# Antibody Fv variants against a Vibrio GNAT-family acetyltransferase

Target acetyltransferase: MELVIPSMEQKSQFLDFYYDLADNDPDNADYYSLANESFSRYIKSLEDEEQGQNLRPQHVPCSHRWLCDSNSRIVGVIRIRHNISTPILEKFCGHIGYDIAPAYRNLGYATLMLGLGLKMASQLSIDSVLISADEDNFPSRKVIERNGGKLDTIVYSTEFESNIARYWIRT

Starting Fv (VH and VL, each numbered sequentially): VH: EVQLVQSGGDLVQPGGSLRLSCAVSGFSFELFPMTWVRQAPGRGLEWVSLISANGNTYYADSVKGRFTISRDNSKNTLYLQMNSLRVEDTAVYYCARLGIGKLFNNVMAYWGQGTLVTVSS VL: DIQMTQSPSALSASVGDRVTITCQASQDISFSVNWYQQKPGKAPKLLIYDIFKLHTGVPSRFSGGGSGTDFTFTISSLQPEDIATYYCHQDMKYPLTFGQGTKVELK

Every structure and outcome here was predicted, and none rests on binding measurements.

## 1. VH P33S, K102R, M108I and VL M92Q

VH Pro33 (CDR-H1) lay against target Gln58, VH Lys102 (CDR-H3) against target Phe160, and VL Met92 (CDR-L3) against target Asn54; VH Met108 had no lasting contact. Tighter binding was computed for these mutations, and the variant became the working design. VL Gln92 hydrogen-bonded to the Asn54 backbone, a plausible gain from a polar amide, though its contribution was not isolated. VH Arg102 kept Phe160, VH Ser33 only grazed Gln58, and VH Ile108 remained unengaged.

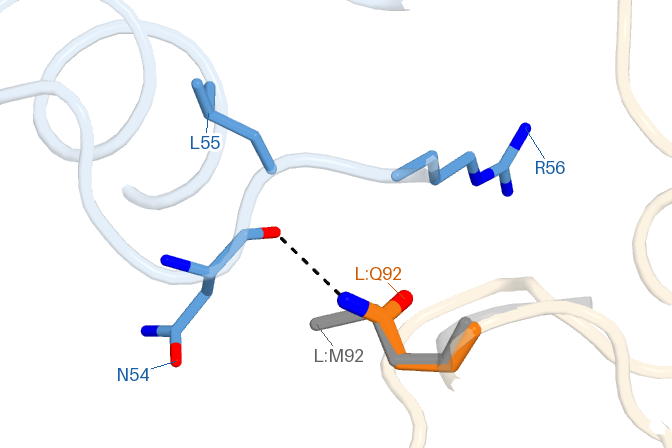
VL M92Q near target Asn54, Leu55 and Arg56, with the old side chain gray, the new one orange and target residues blue. Only one of the repeated predictions is pictured each time, with dashes for its possible hydrogen bonds; the description keeps to bonds found in a majority of the models.

## 2. VH F32H and S52Y

VH Phe32 (CDR-H1) rested on target Glu159, and VH Ser52 (CDR-H2) on target Gln58. When F32H and S52Y were introduced into the working design, predicted binding was greatly weakened. The complex could not be modelled reliably, so any explanation is tentative; tyrosine may have been too bulky beside Gln58.

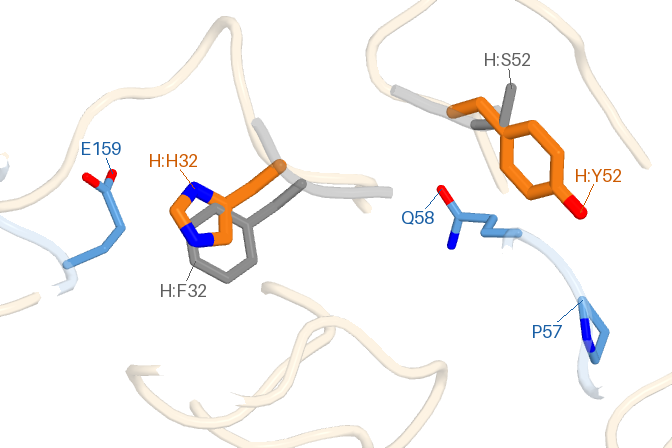
VH S52Y and F32H with target Pro57, Gln58 and Glu159.

## 3. VL F31Y and S32A

In CDR-L1, VL Phe31 contacted target Leu34 and Arg41, while VL Ser32 hydrogen-bonded to target Arg56. F31Y and S32A produced tighter predicted binding than the working design and were carried forward. VL Tyr31 lay against target Leu34, Ser45 and Arg56, its backbone hydrogen-bonding to Arg56, which VL Ala32 also touched. Target Arg41 gained a hydrogen bond to the VL Ser30 backbone and contact with VL Ile51. The pair probably seated the loop more closely around both arginines.

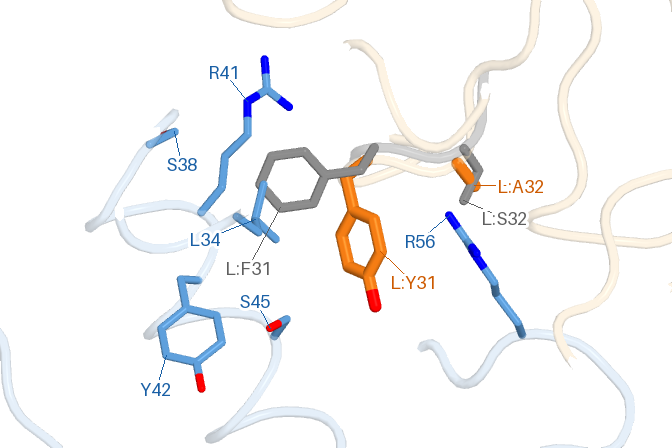
VL F31Y and S32A with target Leu34, Arg41, Ser45 and Arg56.

## 4. VL Y49F, F52L, K53H and Y94M

VL Phe52 (CDR-L2) covered target Ser33, Leu34 and Glu37. Framework VL Tyr49 grazed target Asp30, VL Lys53 grazed Asp30 and Ser33, and VL Tyr94 (CDR-L3) touched target Pro57 and hydrogen-bonded to Gln58. Much weaker binding was computed for this set, which was discarded. VL His53 contacted Asp30 and hydrogen-bonded to Ser33, but VL Leu52 scarcely reached the helix and VL Phe49 made no lasting contact. VL Met94 kept only Pro57, and VL Tyr31 lost Arg56. Reduced aromatic coverage may have contributed.

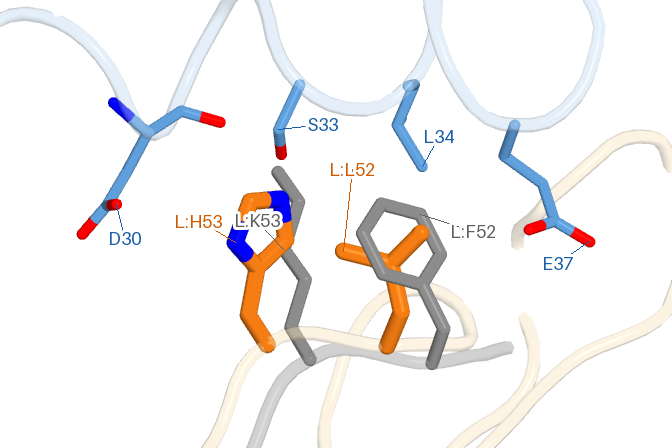
VL F52L and K53H with target Asp30, Ser33, Leu34 and Glu37.

## 5. VH S33D and VL F52W

VH Ser33 grazed target Gln58, and VL Phe52 lay on target Ser33, Leu34 and Glu37. With S33D and F52W in the working design, predicted binding was weakened, and neither was kept. Both new residues retained their partners, but target Arg41 exchanged VL Ser30 and Ile51 for a salt bridge with VL Asp28. The larger indole may have shifted nearby loops, although the contacts do not settle the cause.

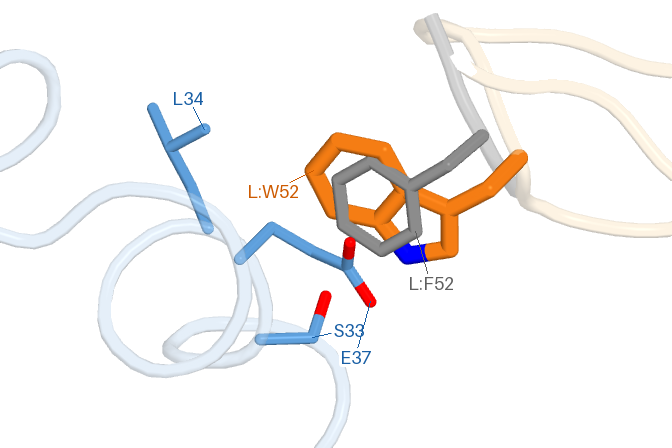
VL F52W with target Ser33, Leu34 and Glu37.

## 6. VL A32V and D91T

VL Ala32 and Asp91 (CDR-L3) both touched target Arg56, the aspartate through a salt bridge. A32V with D91T produced far looser predicted binding than the working design. No dependable binding arrangement emerged. Threonine removed a charge partner for Arg56, and branched valine may have crowded it.

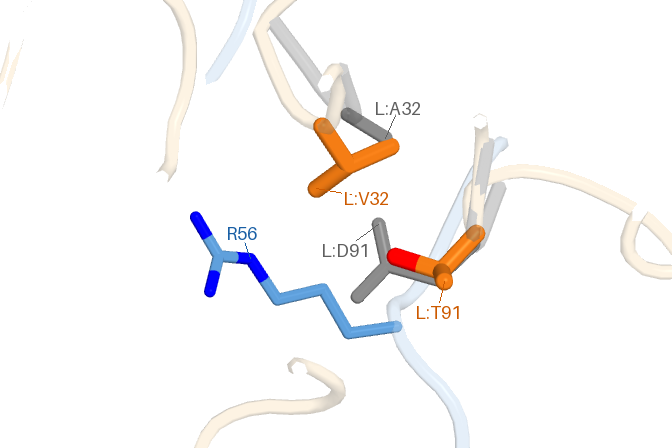
VL D91T and A32V with target Arg56.

## 7. VH G26L and S28G

In CDR-H1, VH Gly26 brushed target Thr158, and VH Ser28 hydrogen-bonded to target Glu159 through both backbone and side chain. Much weaker binding was computed for G26L with S28G, and the working design stood. The placement of the Fv was uncertain. Losing the serine hydroxyl and moving a flexible glycine along the loop could each have disturbed the hold on Glu159.

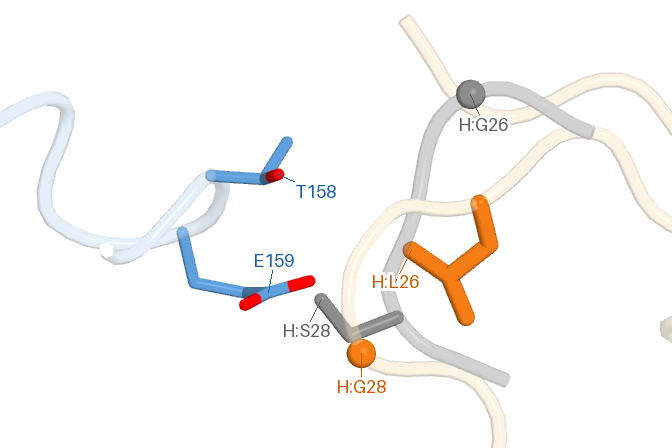
VH S28G and G26L, overlaid on the earlier design's pose, with target Thr158 and Glu159.

## 8. VH G26N and VL D91Y

VH Gly26 lightly touched target Thr158, while VL Asp91 formed a salt bridge with target Arg56. When G26N and D91Y were introduced, predicted binding was sharply weakened, and both were dropped. VH Asn26 found no stable partner. VL Tyr91 touched and hydrogen-bonded to Arg56, but a neutral phenol was probably a poor substitute for a carboxylate. Replacing the glycine may also have been costly.

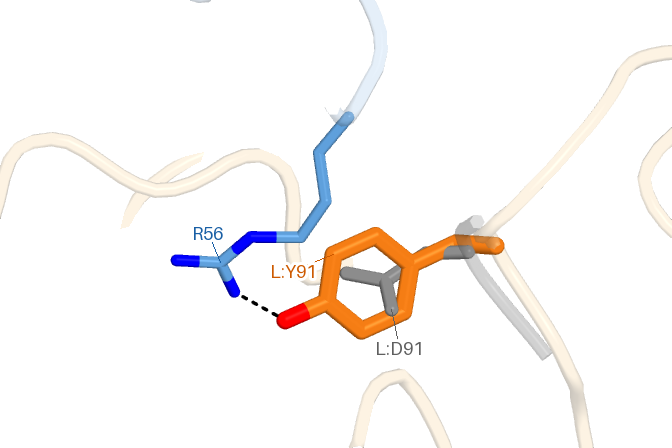
VL D91Y with target Arg56.

## 9. VL D50Y and D91E

VL Asp50 (CDR-L2) and Asp91 each formed a salt bridge with target Arg56. Compared with the working design, D50Y and D91E produced far looser predicted binding. VL Glu91 kept its salt bridge, whereas VL Tyr50 offered a hydrogen bond and packing. The backbone bonds from VL Ser30 and Tyr31 to target Arg41 and Arg56 disappeared. Arg56 seemed to prefer paired short carboxylates, though charge and size were not tested separately.

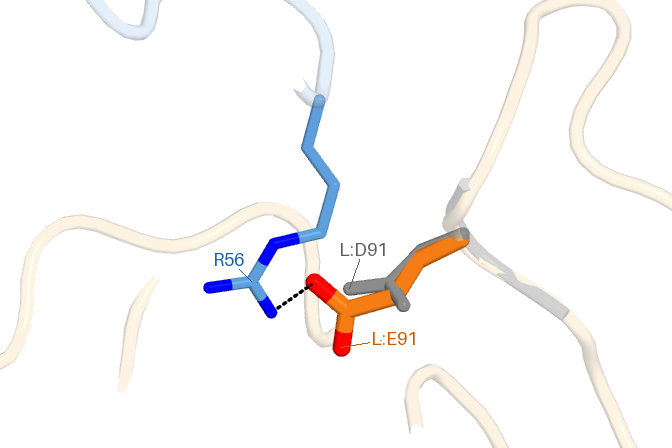
VL D91E with target Arg56.

## 10. VH F32Y and VL F52Y

VH Phe32 rested on target Glu159, and VL Phe52 on target Ser33, Leu34 and Glu37. Weaker binding was computed for F32Y with F52Y, so the phenylalanines stayed. VH Tyr32 kept Glu159, and VL Tyr52 added hydrogen bonds to Ser33 and the helix backbone, while VH Phe104 lost target Phe160. The contacts do not clearly explain the result; the new bonds may not have repaid the cost of stripping water from a hydroxyl.

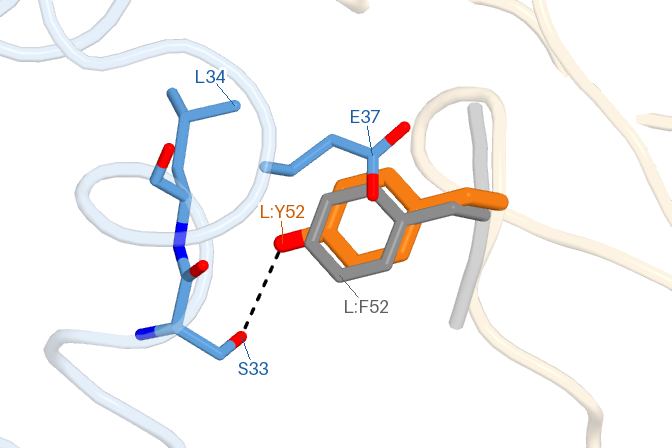
VL F52Y with target Ser33, Leu34 and Glu37.

## 11. VH S28D, L31I and VL I51L, F52I

VH Ser28 hydrogen-bonded to target Glu159, and VH Leu31 lay against target Pro87, Ile88 and Phe92. VL Ile51 touched target Arg41, and VL Phe52 covered target Ser33, Leu34 and Glu37. Introducing these mutations weakened predicted binding, and the working design was unchanged. VH Asp28 formed a salt bridge with target Lys91 but held Glu159 only through its backbone, while VH Ile31 kept the hydrophobic patch. VL Leu51 lost Arg41, VL Ile52 lost Ser33, and VH Phe104 left target Glu159 and Phe160. These losses presumably outweighed the gains.

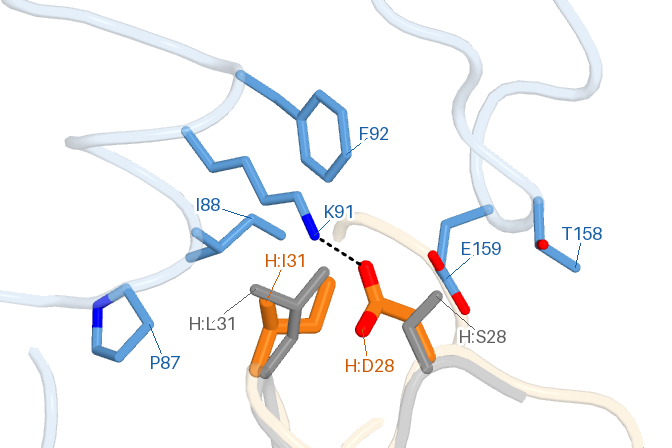
VH L31I and S28D with target Pro87, Ile88, Lys91, Phe92 and Glu159.

## 12. VH S52D and A53P

In CDR-H2, VH Ser52 touched target Gln58, and VH Ala53 touched target Pro87. S52D and A53P produced tighter predicted binding, and this variant became the working design. VH Asp52 added a hydrogen bond to Gln58, and VH Pro53 contacted both Gln58 and Pro87, although VL Ile51 lost target Arg41. A compact carboxylate suits a glutamine amide, and proline may have stiffened the loop.

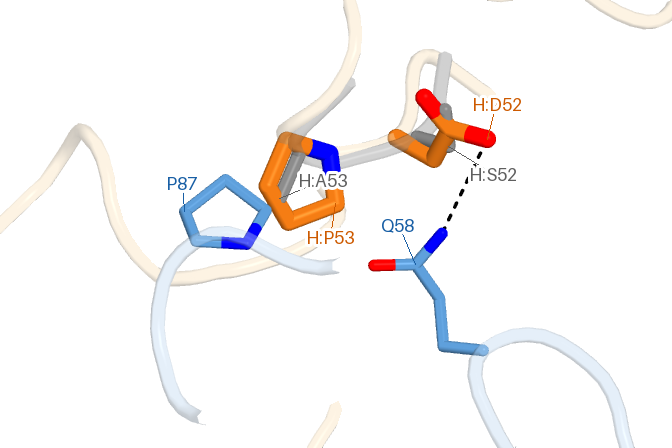
VH A53P and S52D with target Gln58 and Pro87.

## 13. VH S28Y and VL Y49Q

VH Ser28 hydrogen-bonded to target Glu159, and VL Tyr49 brushed target Asp30. Weaker binding was computed for S28Y with Y49Q, and neither was retained. VH Tyr28 reached target Lys91, Phe92 and the Tyr156 backbone, while VL Gln49 had no lasting contact. The ring probably cost more than it added, since the Glu159 bonds and the salt bridge from VH Glu30 to Lys91 were lost.

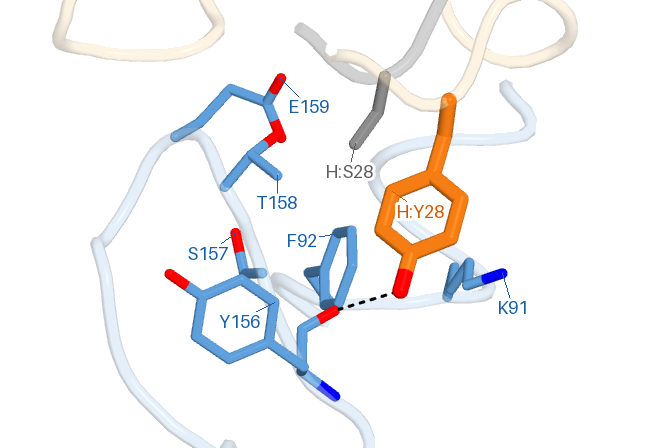
VH S28Y with target Lys91, Phe92, Tyr156 and Glu159.

## 14. VH L31D and P53F

VH Leu31 lay against target Pro87, Ile88 and Phe92, and VH Pro53 against target Gln58 and Pro87. When L31D and P53F entered the working design, predicted binding was weakened, and both were rejected. VH Asp31 gained a salt bridge with target Lys91 but gave up Ile88 and Phe92, and VH Phe53 added target Thr86. VH Ser28 and Asp52 lost their hydrogen bonds to target Glu159 and Gln58. New polar contacts apparently did not offset these losses.

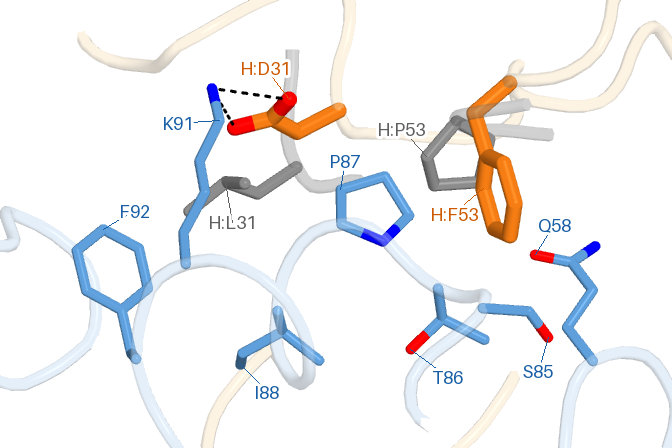
VH L31D and P53F with target Gln58, Thr86, Pro87, Ile88, Lys91 and Phe92.

## 15. VH S28Y and VL K53R

VH Ser28 hydrogen-bonded to target Glu159, and VL Lys53 formed a salt bridge with target Asp30. S28Y with K53R produced looser predicted binding than the working design and was not kept. VL Arg53 preserved the bridge and added a hydrogen bond to target Ser33. VH Tyr28 again traded Glu159 for target Phe92 and the Tyr156 backbone, making it the likelier cause, though it was never tested alone.

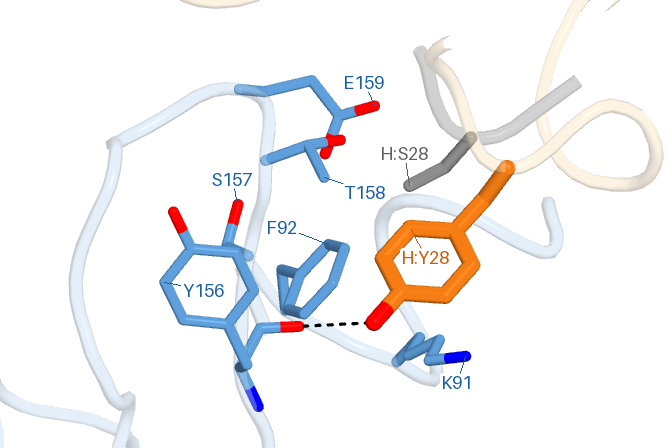
VH S28Y with target Lys91, Phe92, Tyr156 and Glu159.

## The final design and the target's preferences

Variant 12 was best overall, with a confidently modelled interface and far tighter predicted binding than the starting Fv. It carried VH P33S, S52D, A53P, K102R and M108I, and VL F31Y, S32A and M92Q.

Final Fv: VH: EVQLVQSGGDLVQPGGSLRLSCAVSGFSFELFSMTWVRQAPGRGLEWVSLIDPNGNTYYADSVKGRFTISRDNSKNTLYLQMNSLRVEDTAVYYCARLGIGRLFNNVIAYWGQGTLVTVSS VL: DIQMTQSPSALSASVGDRVTITCQASQDISYAVNWYQQKPGKAPKLLIYDIFKLHTGVPSRFSGGGSGTDFTFTISSLQPEDIATYYCHQDQKYPLTFGQGTKVELK

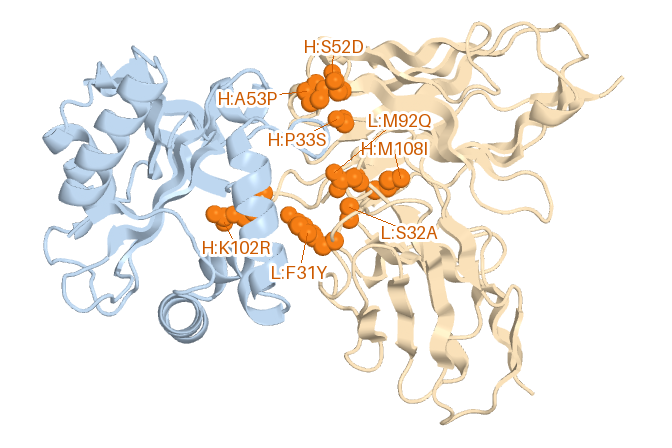
The final complex, with the target pale blue, the Fv pale orange and side chains differing from the start as orange spheres.

Although mutations were always tested in groups, the predictions favored short acids at VL 50 and 91 around target Arg56, with tyrosine at VL 31 and a small residue at VL 32. They favored phenylalanine at VL 52 against the target helix bearing Leu34, and glutamine at VL 92 for the target Asn54 backbone. In VH, they favored serine at 28 for target Glu159, a hydrophobic residue at 31 for target Pro87, Ile88 and Phe92, and aspartate and proline at 52 and 53 beside target Gln58. VH Phe32, Arg102 and Phe104 covered target Glu159 and Phe160, while VH Glu30 and VL Lys53 paired with target Lys91 and Asp30.

The predictions disfavored variants that altered the acids around Arg56, replaced VH Gly26, Ser28 or Phe32 or VL Phe52, or put aromatic rings at VH 52 or 53. Extra hydrogen bonds or salt bridges often failed to compensate when established contacts were lost.